# Substitutions in a minibinder against a HicB-like antitoxin

The target was the HicB-like antitoxin of toxin-antitoxin system domain-containing protein from Desulfovibrionaceae.

Target sequence: MHYPIIIIADKARGGATIVAPDLPGLVTEGDSMEEALHNLQEAVELYLEDADHAPAPSSLDAIMNHEDVTVHGGVVAFADLDLSFLDRRPQKVTVSLPTGLLKHVDAAARKKGMTRSGFLAWSADLAMRQRRLY

Starting minibinder: DKERRRRLRRIYQKLGKEAAKELEDIADEKDKFSPKELKDQVEDAAERYAKAWEEYLKEHGDDDDEEENERLLFMPDYRLNMFDKALEEVEAAQ

Here is the predicted structure of the unmutated complex.
């Protein structure tokens, strides 16, 4: 989905600061344009992790008078943001787990006041946020 | 250190998100307060979140890279975008 962003280039270092006006308070940076854009996607995911919906993108005209454009020399561009993480619709799936592991999962879920599915989803999300590869 | 930079960015984003939510709460209750009270609430929030970032950066920034620390402190942040807009809306409502 395309959102207007404001890019403030650091020509001396080759980096950039990026402001996303449709997500108030979202500002990110990187030591290159490529890094700044990658960090923007990560920042959006963190910003919207508890949201039900993303805001509608503003028009170009709505952003052209933004202070980061007129005062700080920012340039308006469009970012294609991956919002697929907002689709939280449950799907029924069948999985096979070792019996002993499943007993531990069920015990841990009860201790936290969660369903089996809730605990598994929470655990998977936690593991992916740690960026560990097995 | 890329991991330190990543932690700094995450905290920066968290503070910005919290500030935006506080400004939304202030706007939701604007009819319950005078324009002066609303302006004070916005200014207090701006100061609080700017201080929180400044303190975090001082404590967790790269002591050997003062140029980077100063750049991170003074680059356009959530204070310039959303606090300025919030103050304009409060003043326009008067």
């Amino acid at each position: 989905m395309h959102y207007p962003i404001i890019i403030i280039a650091d020509k001396a270092r080759g980096g950039a600061t990026i402001v996303a006006p449709d997500l108030p308070g979202l500002v990110t940076e990187g030591d290159s344009m490529e890094e700044a854009l990658h960090n923007l996607q990560e920042a959006v995911e963190l910003y919207l992790e508890d949201a039900d919906h993303a805001p509608a993108p503003s028009s170009l005209d709505a952003i052209m008078n933004h202070e980061d454009v007129t005062v700080h020399g920012g340039v308006v561009a469009f970012a294609d943001l991956d919002l697929s993480f907002l689709d939280r619709r449950p799907q029924k799936v069948t999985v096979s787990l070792p019996t002993g592991l499943l007993k531990h999962v069920d015990a841990a879920a009860r201790k936290k006041g969660m369903t089996r599915s809730g605990f598994l989803a929470w655990s998977a999300d936690l593991a992916m946020r740690q960026r560990r590869l097995y | 250190d890329k991991e330190r930079r990543r932690r700094l960015r995450r905290i920066y984003q968290k503070l910005g998100k919290e500030a935006a939510k506080e400004l939304e709460d202030i706007a939701d209750e604007k009819d319950k307060f005078s324009p002066k009270e609303l302006k004070d609430q916005v200014e207090d929030a701006a100061e609080r979140y700017a201080k929180a970032w400044e303190e975090y950066l001082k404590e967790h920034g790269d002591d050997d890279d003062e140029e980077e620390n100063e750049r991170l402190l003074f680059m356009p942040d959530y204070r310039l975008n959303m606090f300025d807009k919030a103050l304009e809306e409060v003043e326009a409502a008067q």

All structures and binding outcomes described here are computational predictions, and none has been measured.

## The binder's first and third helices

Trial 1 introduced Arg10Ser/Lys17Glu/Ala20Val into the starting design, and the modelled interface deteriorated sharply. All three positions lay on the binder's first helix. Arg10 had formed a salt bridge with target Glu42 and rested against Leu46, while Lys17 had paired with target Asp50, lain against Tyr47 and hydrogen-bonded to its backbone. Ala20 had met target Pro24. The variant could not be placed reliably, so its contacts were unknown. Removing two positive charges and adding a negative one beside an acidic surface was a plausible cause, but no single substitution could be blamed.

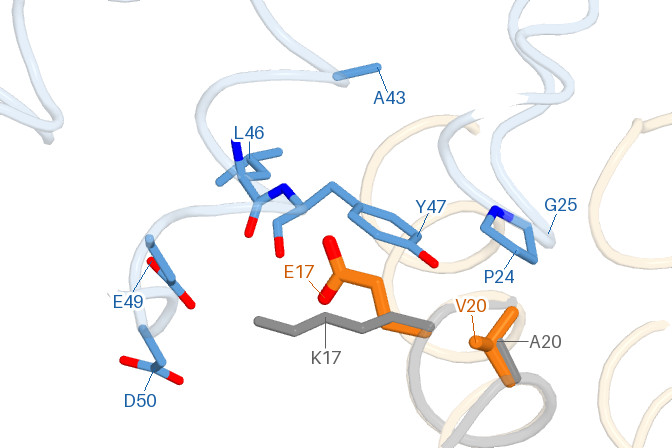
Lys17Glu/Ala20Val overlaid on the earlier pose near target Pro24, Tyr47 and Asp50, with old side chains in gray, new ones in orange and target residues in blue. Throughout, dashed lines are the polar contacts of just the one model drawn; the discussion ignores those that don't recur across predictions.

In trial 2, Arg5Asn/Tyr12Thr/Met75Arg was predicted to bind worse than the starting design, which remained the working design. On the first helix, Arg5 had formed salt bridges with target Glu29 and Asp31, and Tyr12 had leaned on target Val27. On the third, Met75 had lain against target Glu29. No dependable binding arrangement emerged for the variant. Loss of the Arg5 charge pairs may have contributed, although it could not be separated from the other changes.

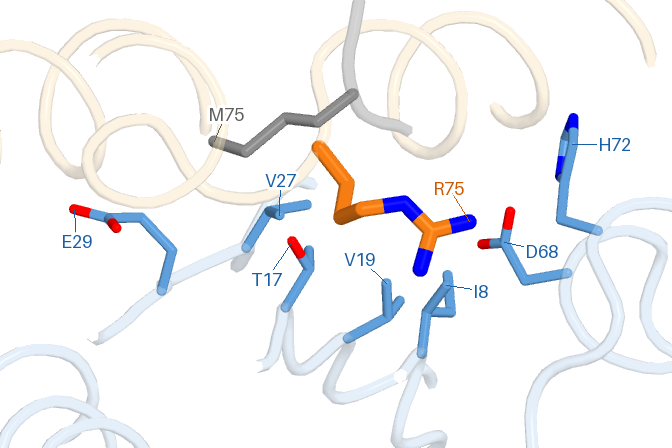
Met75Arg, with the variant superimposed on the earlier pose, near target Val19, Val27 and Glu29.

Trial 3 made Gln13Val/Glu59Lys/Arg79Ile, and the modelled interface improved. Gln13, on the first helix, had hydrogen-bonded to the backbone of target Val27 and touched Ala43. Valine gave up that bond and nestled among target Ala43, Leu46 and Tyr47, a nonpolar patch suited to a small branched side chain. Binder positions 59 and 79, on the second and third helices, had no persistent target contact before or after.

The binder also settled differently. Its Arg9 reached target Glu29, Lys14 met target Leu46 and Glu70 paired with target Arg13, while Tyr12 and Leu72 lost their contacts. Better hydrophobic packing at position 13 was a reasonable explanation, though this trial did not isolate it. All three substitutions were carried into the working design.

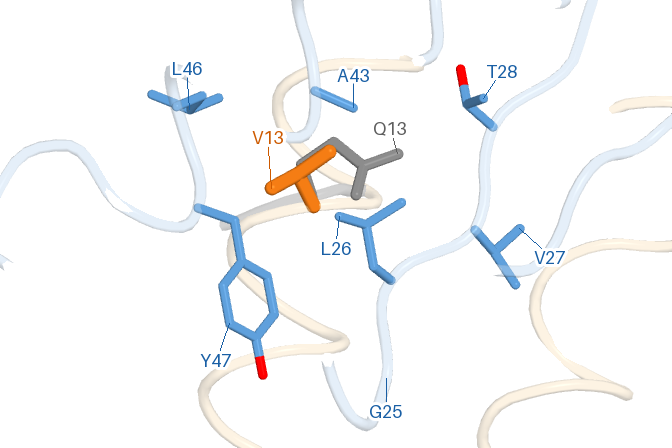
Gln13Val beside target Val27, Ala43, Leu46 and Tyr47.

## Around target Glu29 and Asn39

With Arg9His, in trial 4, the binder was predicted to bind worse than the working design. Arg9 had extended from the first helix along target Glu29 and Asn39, forming a salt bridge with the glutamate. Histidine, shorter and usually neutral, instead touched target Thr28, Asn39 and Ala43. The binder moved, breaking the salt bridges from its Glu70 to target Arg13 and from its Arg71 to target Asp10. New contacts, including one between binder Arg5 and target Glu35, apparently did not compensate.

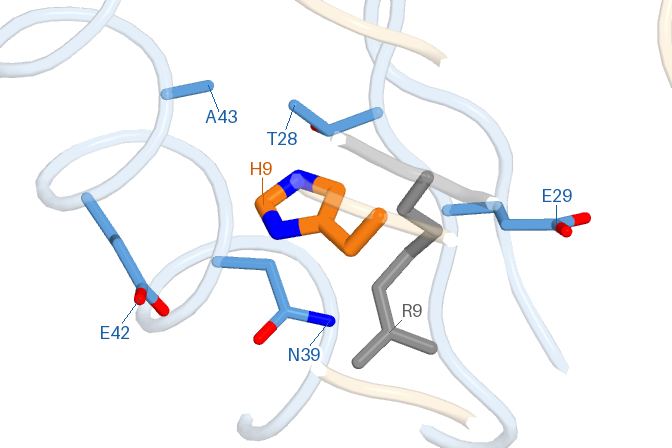
Arg9His near target Thr28, Glu29, Asn39 and Ala43.

Trial 5 tested Arg9Trp, under which the modelled interface deteriorated severely. The indole lay against target Thr28 and Glu29, but it offered the glutamate no positive charge and did not retain the contact with Asn39. As the binder repositioned, its Lys85 paired with target Glu67, but Arg5 parted from target Glu29 and Arg71 from target Asp10. The bulky ring thus seemed to disturb charge pairs beyond its own site.

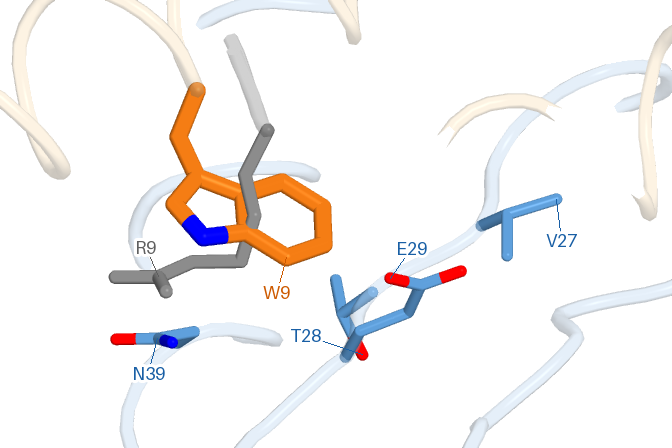
Arg9Trp alongside target Thr28, Glu29 and Asn39.

## The target's Arg13 loop, acidic strand and Leu46 patch

Glu70Asp, in trial 6, left the modelled interface essentially unchanged and was not retained. Glu70, on the binder's third helix, had formed a salt bridge with target Arg13, whereas the shorter aspartate only grazed that residue. Elsewhere, binder Arg6 gained a contact with target Leu133. The salt bridge appeared dispensable, as charge pairs with a loop residue can be when water competes for both partners.

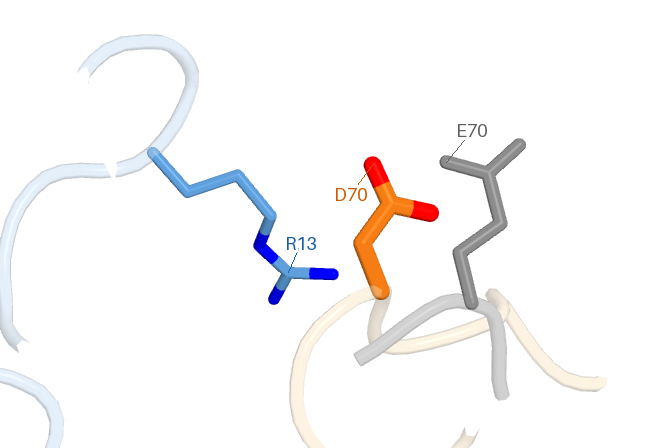
Glu70Asp opposite target Arg13.

In trial 7, Val13Ala was predicted to bind worse. Valine had engaged target Ala43, Leu46 and Tyr47, of which alanine reached only Leu46. Since no other contact changed appreciably, the loss was most simply attributed to leaving this nonpolar patch partly uncovered.

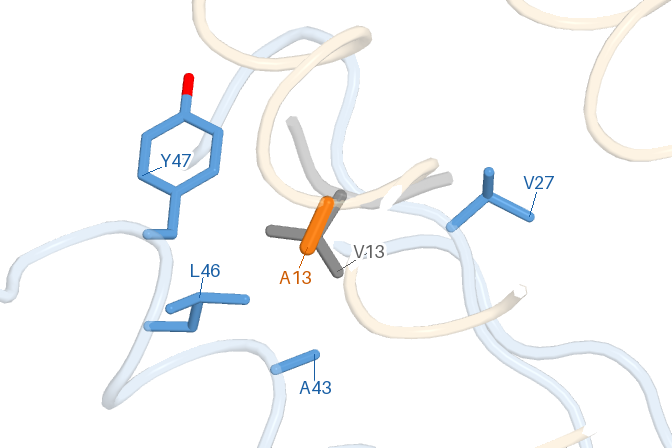
Val13Ala facing target Ala43, Leu46 and Tyr47.

Trial 8 introduced Arg71Lys, and predicted binding stayed about the same. From the third helix, Arg71 had formed salt bridges with target Asp10, Glu29 and Asp31 while lying near the like-charged Arg13. Lysine kept the bridge to Asp31 and rested against Arg13. A positive side chain may have sufficed without arginine's wider network, though no neutral residue was tried here. The working design kept arginine.

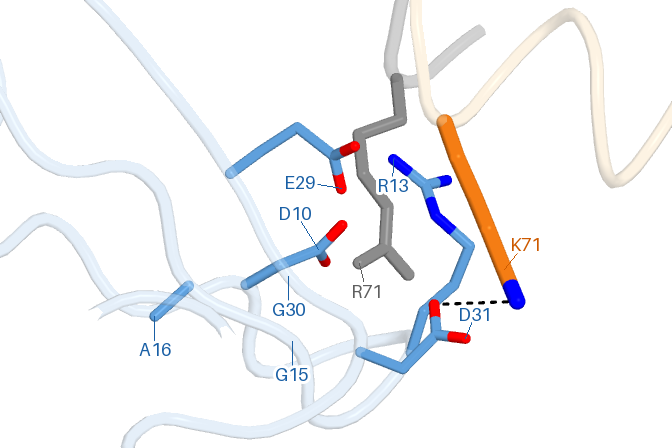
Arg71Lys among target Asp10, Arg13, Glu29 and Asp31.

The substitution in trial 9 was Arg5Glu, and the modelled interface deteriorated. Arg5 had paired with target Glu29 and Asp31, whereas glutamate made no lasting target contact, presumably because those carboxylates repelled it. The binder slid into another position, where its Arg9 left target Glu29 for Glu42. This single change supported a role for the Arg5 charge, which trial 2 had only suggested.

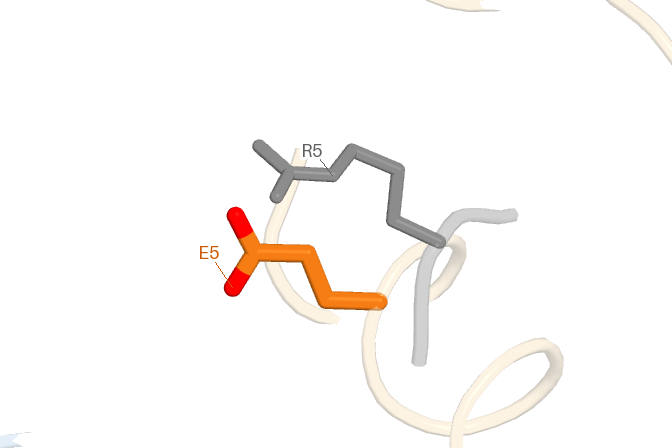
Arg5Glu, with the old binder superimposed on the new pose and no target residue near enough to be drawn.

Trial 10, Glu67Gly in the binder's third helix, made no appreciable difference to predicted binding and was not carried forward. The glutamate had rested against target Arg13, and glycine lost that contact. Meanwhile, binder Arg71 settled against target Asp10 and binder Leu72 against target Glu29. The lost contact was probably minor, or else was offset by these gains.

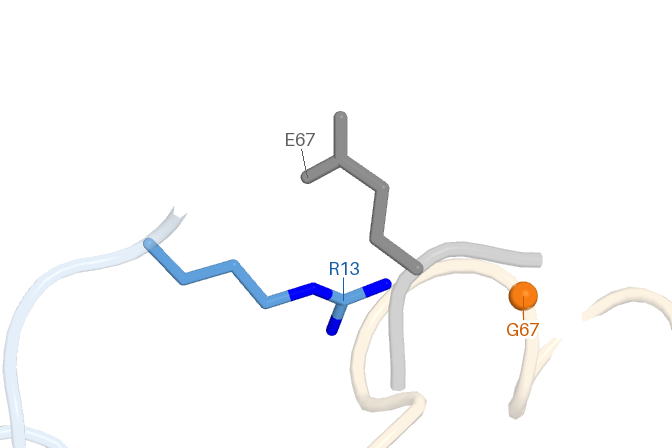
Binder Glu67Gly next to target Arg13.

In trial 11, Val13Phe was predicted to bind far worse. Whereas valine had fitted against target Ala43, Leu46 and Tyr47, the phenylalanine variant found no trustworthy placement on the target. The ring was probably too large for the space between the two proteins. Together with the alanine result, this suggested a site that selected for size as well as hydrophobicity.

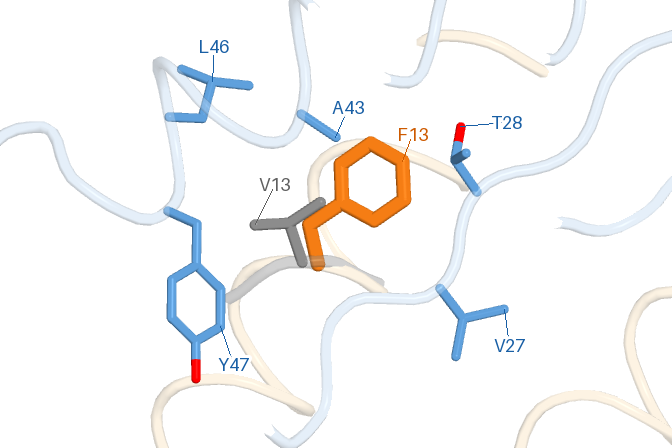
Val13Phe with target Val27, Ala43, Leu46 and Tyr47.

Trial 12 made Arg9Tyr, and the modelled interface deteriorated greatly. Tyrosine hydrogen-bonded to target Asn39 and the backbone of Glu29, but could not reproduce arginine's salt bridge to the Glu29 side chain. Binder Arg5 also lost its pairing with target Asp31, as did Arg71 with target Asp10. The hydrogen bonds, even with new salt bridges elsewhere to target Glu35 and Glu49, appeared to be a poor exchange for that network.

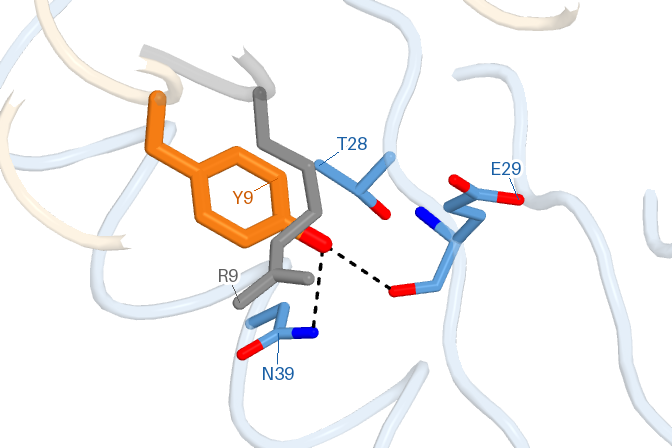
Arg9Tyr near target Thr28, Glu29 and Asn39.

Arg9Ser, tested in trial 13, was predicted to bind worse. Serine kept neither of arginine's contacts with target Glu29 and Asn39 and found no stable partner. The binder moved, and its Arg5 lost Glu29 too. Every replacement tried at position 9 had removed that position's salt bridge, which plausibly explained their shared cost. The heavier penalties for tryptophan and tyrosine than for histidine and serine suggested an added cost of bulk.

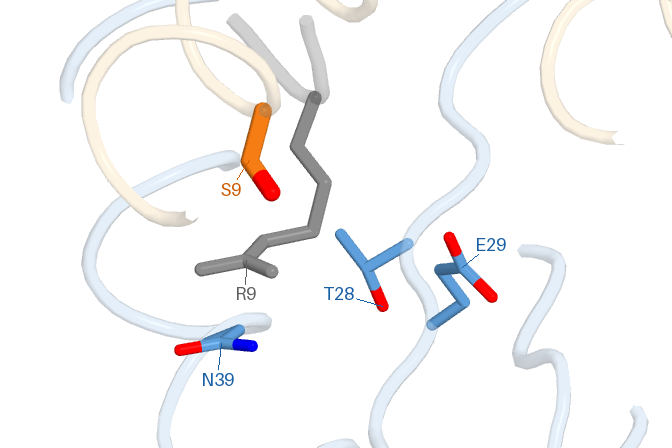
Arg9Ser opposite target Thr28, Glu29 and Asn39.

## The binder's second helix

Trial 14 introduced Glu43Gln, and the modelled interface held steady. Neither side chain at this position on the binder's second helix contacted the target consistently, so removing the charge presumably had little to act on. The substitution was not adopted.

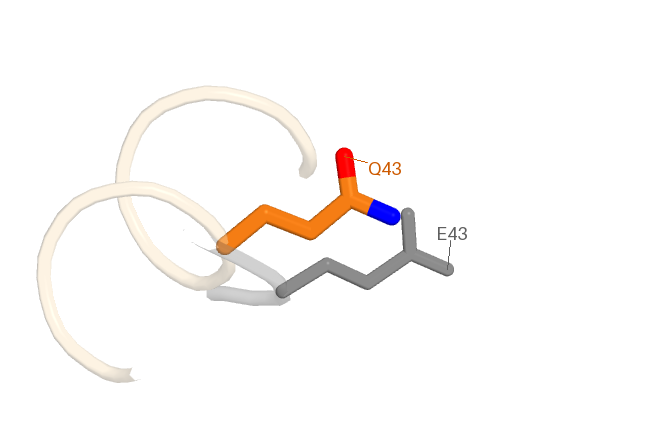
Binder Glu43Gln, with no target residue close enough to be shown.

## The surface around target Val27 and His72

With Tyr78Leu, in trial 15, the binder was predicted to bind better. Tyr78, on the third helix, had lain against target Val19, Val27 and Asp68 and hydrogen-bonded to the aspartate. Leucine kept Val27 and engaged target Ile8 and His72. Nearby, binder Phe74 gained a contact with His72, and binder Ile79 reached target Gly25. The smaller nonpolar side chain may have let the helix sit more snugly, outweighing the lost hydrogen bond. Leu78 joined the working design.

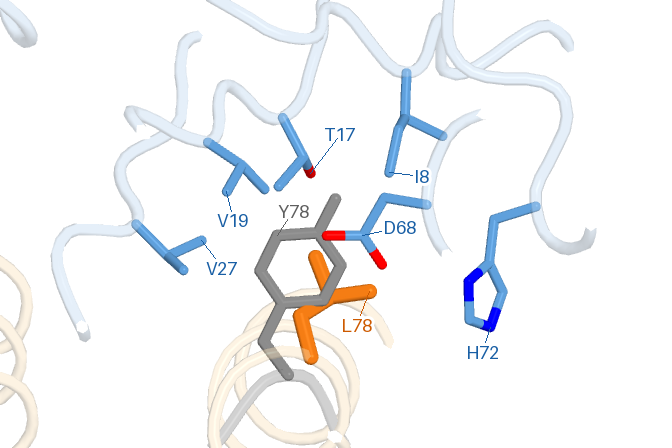
Tyr78Leu among target Ile8, Val19, Val27, Asp68 and His72.

Trial 16 combined Arg6Pro/Gly16Ser/Phe74Val, and the modelled interface deteriorated, so none was kept. On the first helix, Arg6 had formed a salt bridge with target Glu42, and on the third, Phe74 had covered target Ile8 and His72. Neither replacement maintained a target contact. Gly16, also on the first helix, had only skimmed target Pro24 and Gly25, whereas serine lay against Gly25 and hydrogen-bonded to its backbone. Binder Arg10 also lost its bridge to Glu42, and Lys17 its hydrogen bond to target Tyr47. These losses, perhaps with helix strain from proline, probably outweighed the gains, but the individual effects remained unresolved.

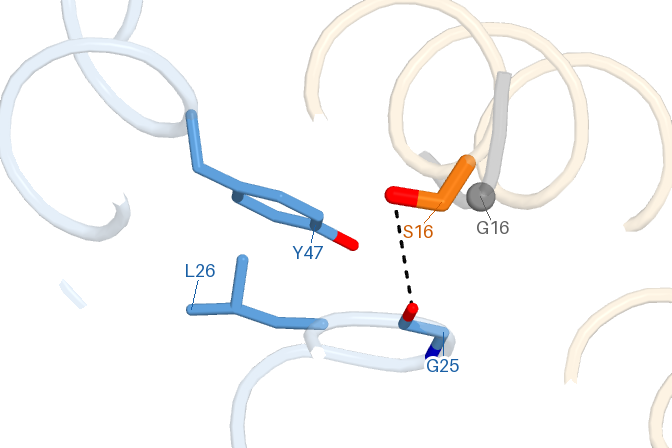
Gly16Ser beside target Gly25, Leu26 and Tyr47.

Trial 17 made Asn81Ser, and the modelled interface improved. Asn81, on the third helix, had only brushed target Glu67, Asp68 and His72, and serine retained just a marginal contact with Glu67. These local contacts did not explain the gain. New salt bridges appeared elsewhere, from binder Lys14 to target Glu49 and from binder Asp65 to target Arg13, although binder Arg5 also drew near that arginine's like charge. The smaller side chain may therefore have acted indirectly. Ser81 was kept in the working design.

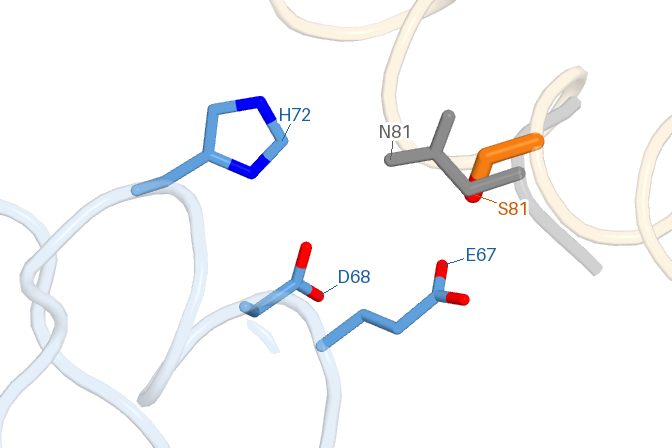
Asn81Ser near target Glu67, Asp68 and His72.

## The interface as a whole

The best design carried Gln13Val/Glu59Lys/Tyr78Leu/Arg79Ile/Asn81Ser. It was predicted to bind far better than the starting design, and its interface was modelled with confidence.

Final sequence: DKERRRRLRRIYVKLGKEAAKELEDIADEKDKFSPKELKDQVEDAAERYAKAWEEYLKKHGDDDDEEENERLLFMPDLILSMFDKALEEVEAAQ

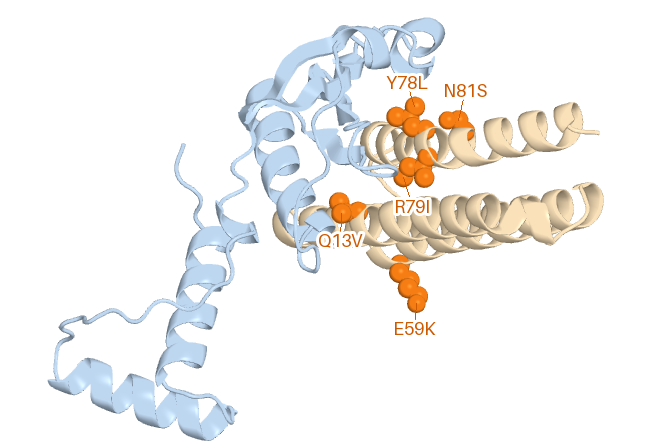
The whole final complex, with the target in pale blue, the binder in pale orange and the side chains that differ from the start as orange spheres.

The predictions favored a positively charged first helix facing the target's acidic residues. The clearest evidence was for binder Arg9, paired with target Glu29 and hydrogen-bonded to Asn39, and for binder Arg5, paired with target Glu29 and Asp31. Binder Arg6 and Arg10 met target Glu42, Lys14 met target Glu49 and Lys17 met target Tyr47, but none of these four was tested alone. Within this charged helix, position 13 did best with a medium-sized nonpolar side chain, valine, against target Ala43, Leu46 and Tyr47.

On the third helix, the predictions favored leucine over tyrosine at position 78, facing target Ile8, Val27 and His72, and serine over asparagine at position 81. Binder Phe74, Met75 and Ile79 completed the nonpolar face, although their separate contributions were not established. Binder position 71 accepted arginine or lysine, and positions 43, 67 and 70 tolerated the substitutions tried.

The changes to avoid, according to the predictions, were a negative charge at binder position 5, a side chain as small as alanine or as large as phenylalanine at position 13, and loss of Arg9, especially to a large aromatic residue.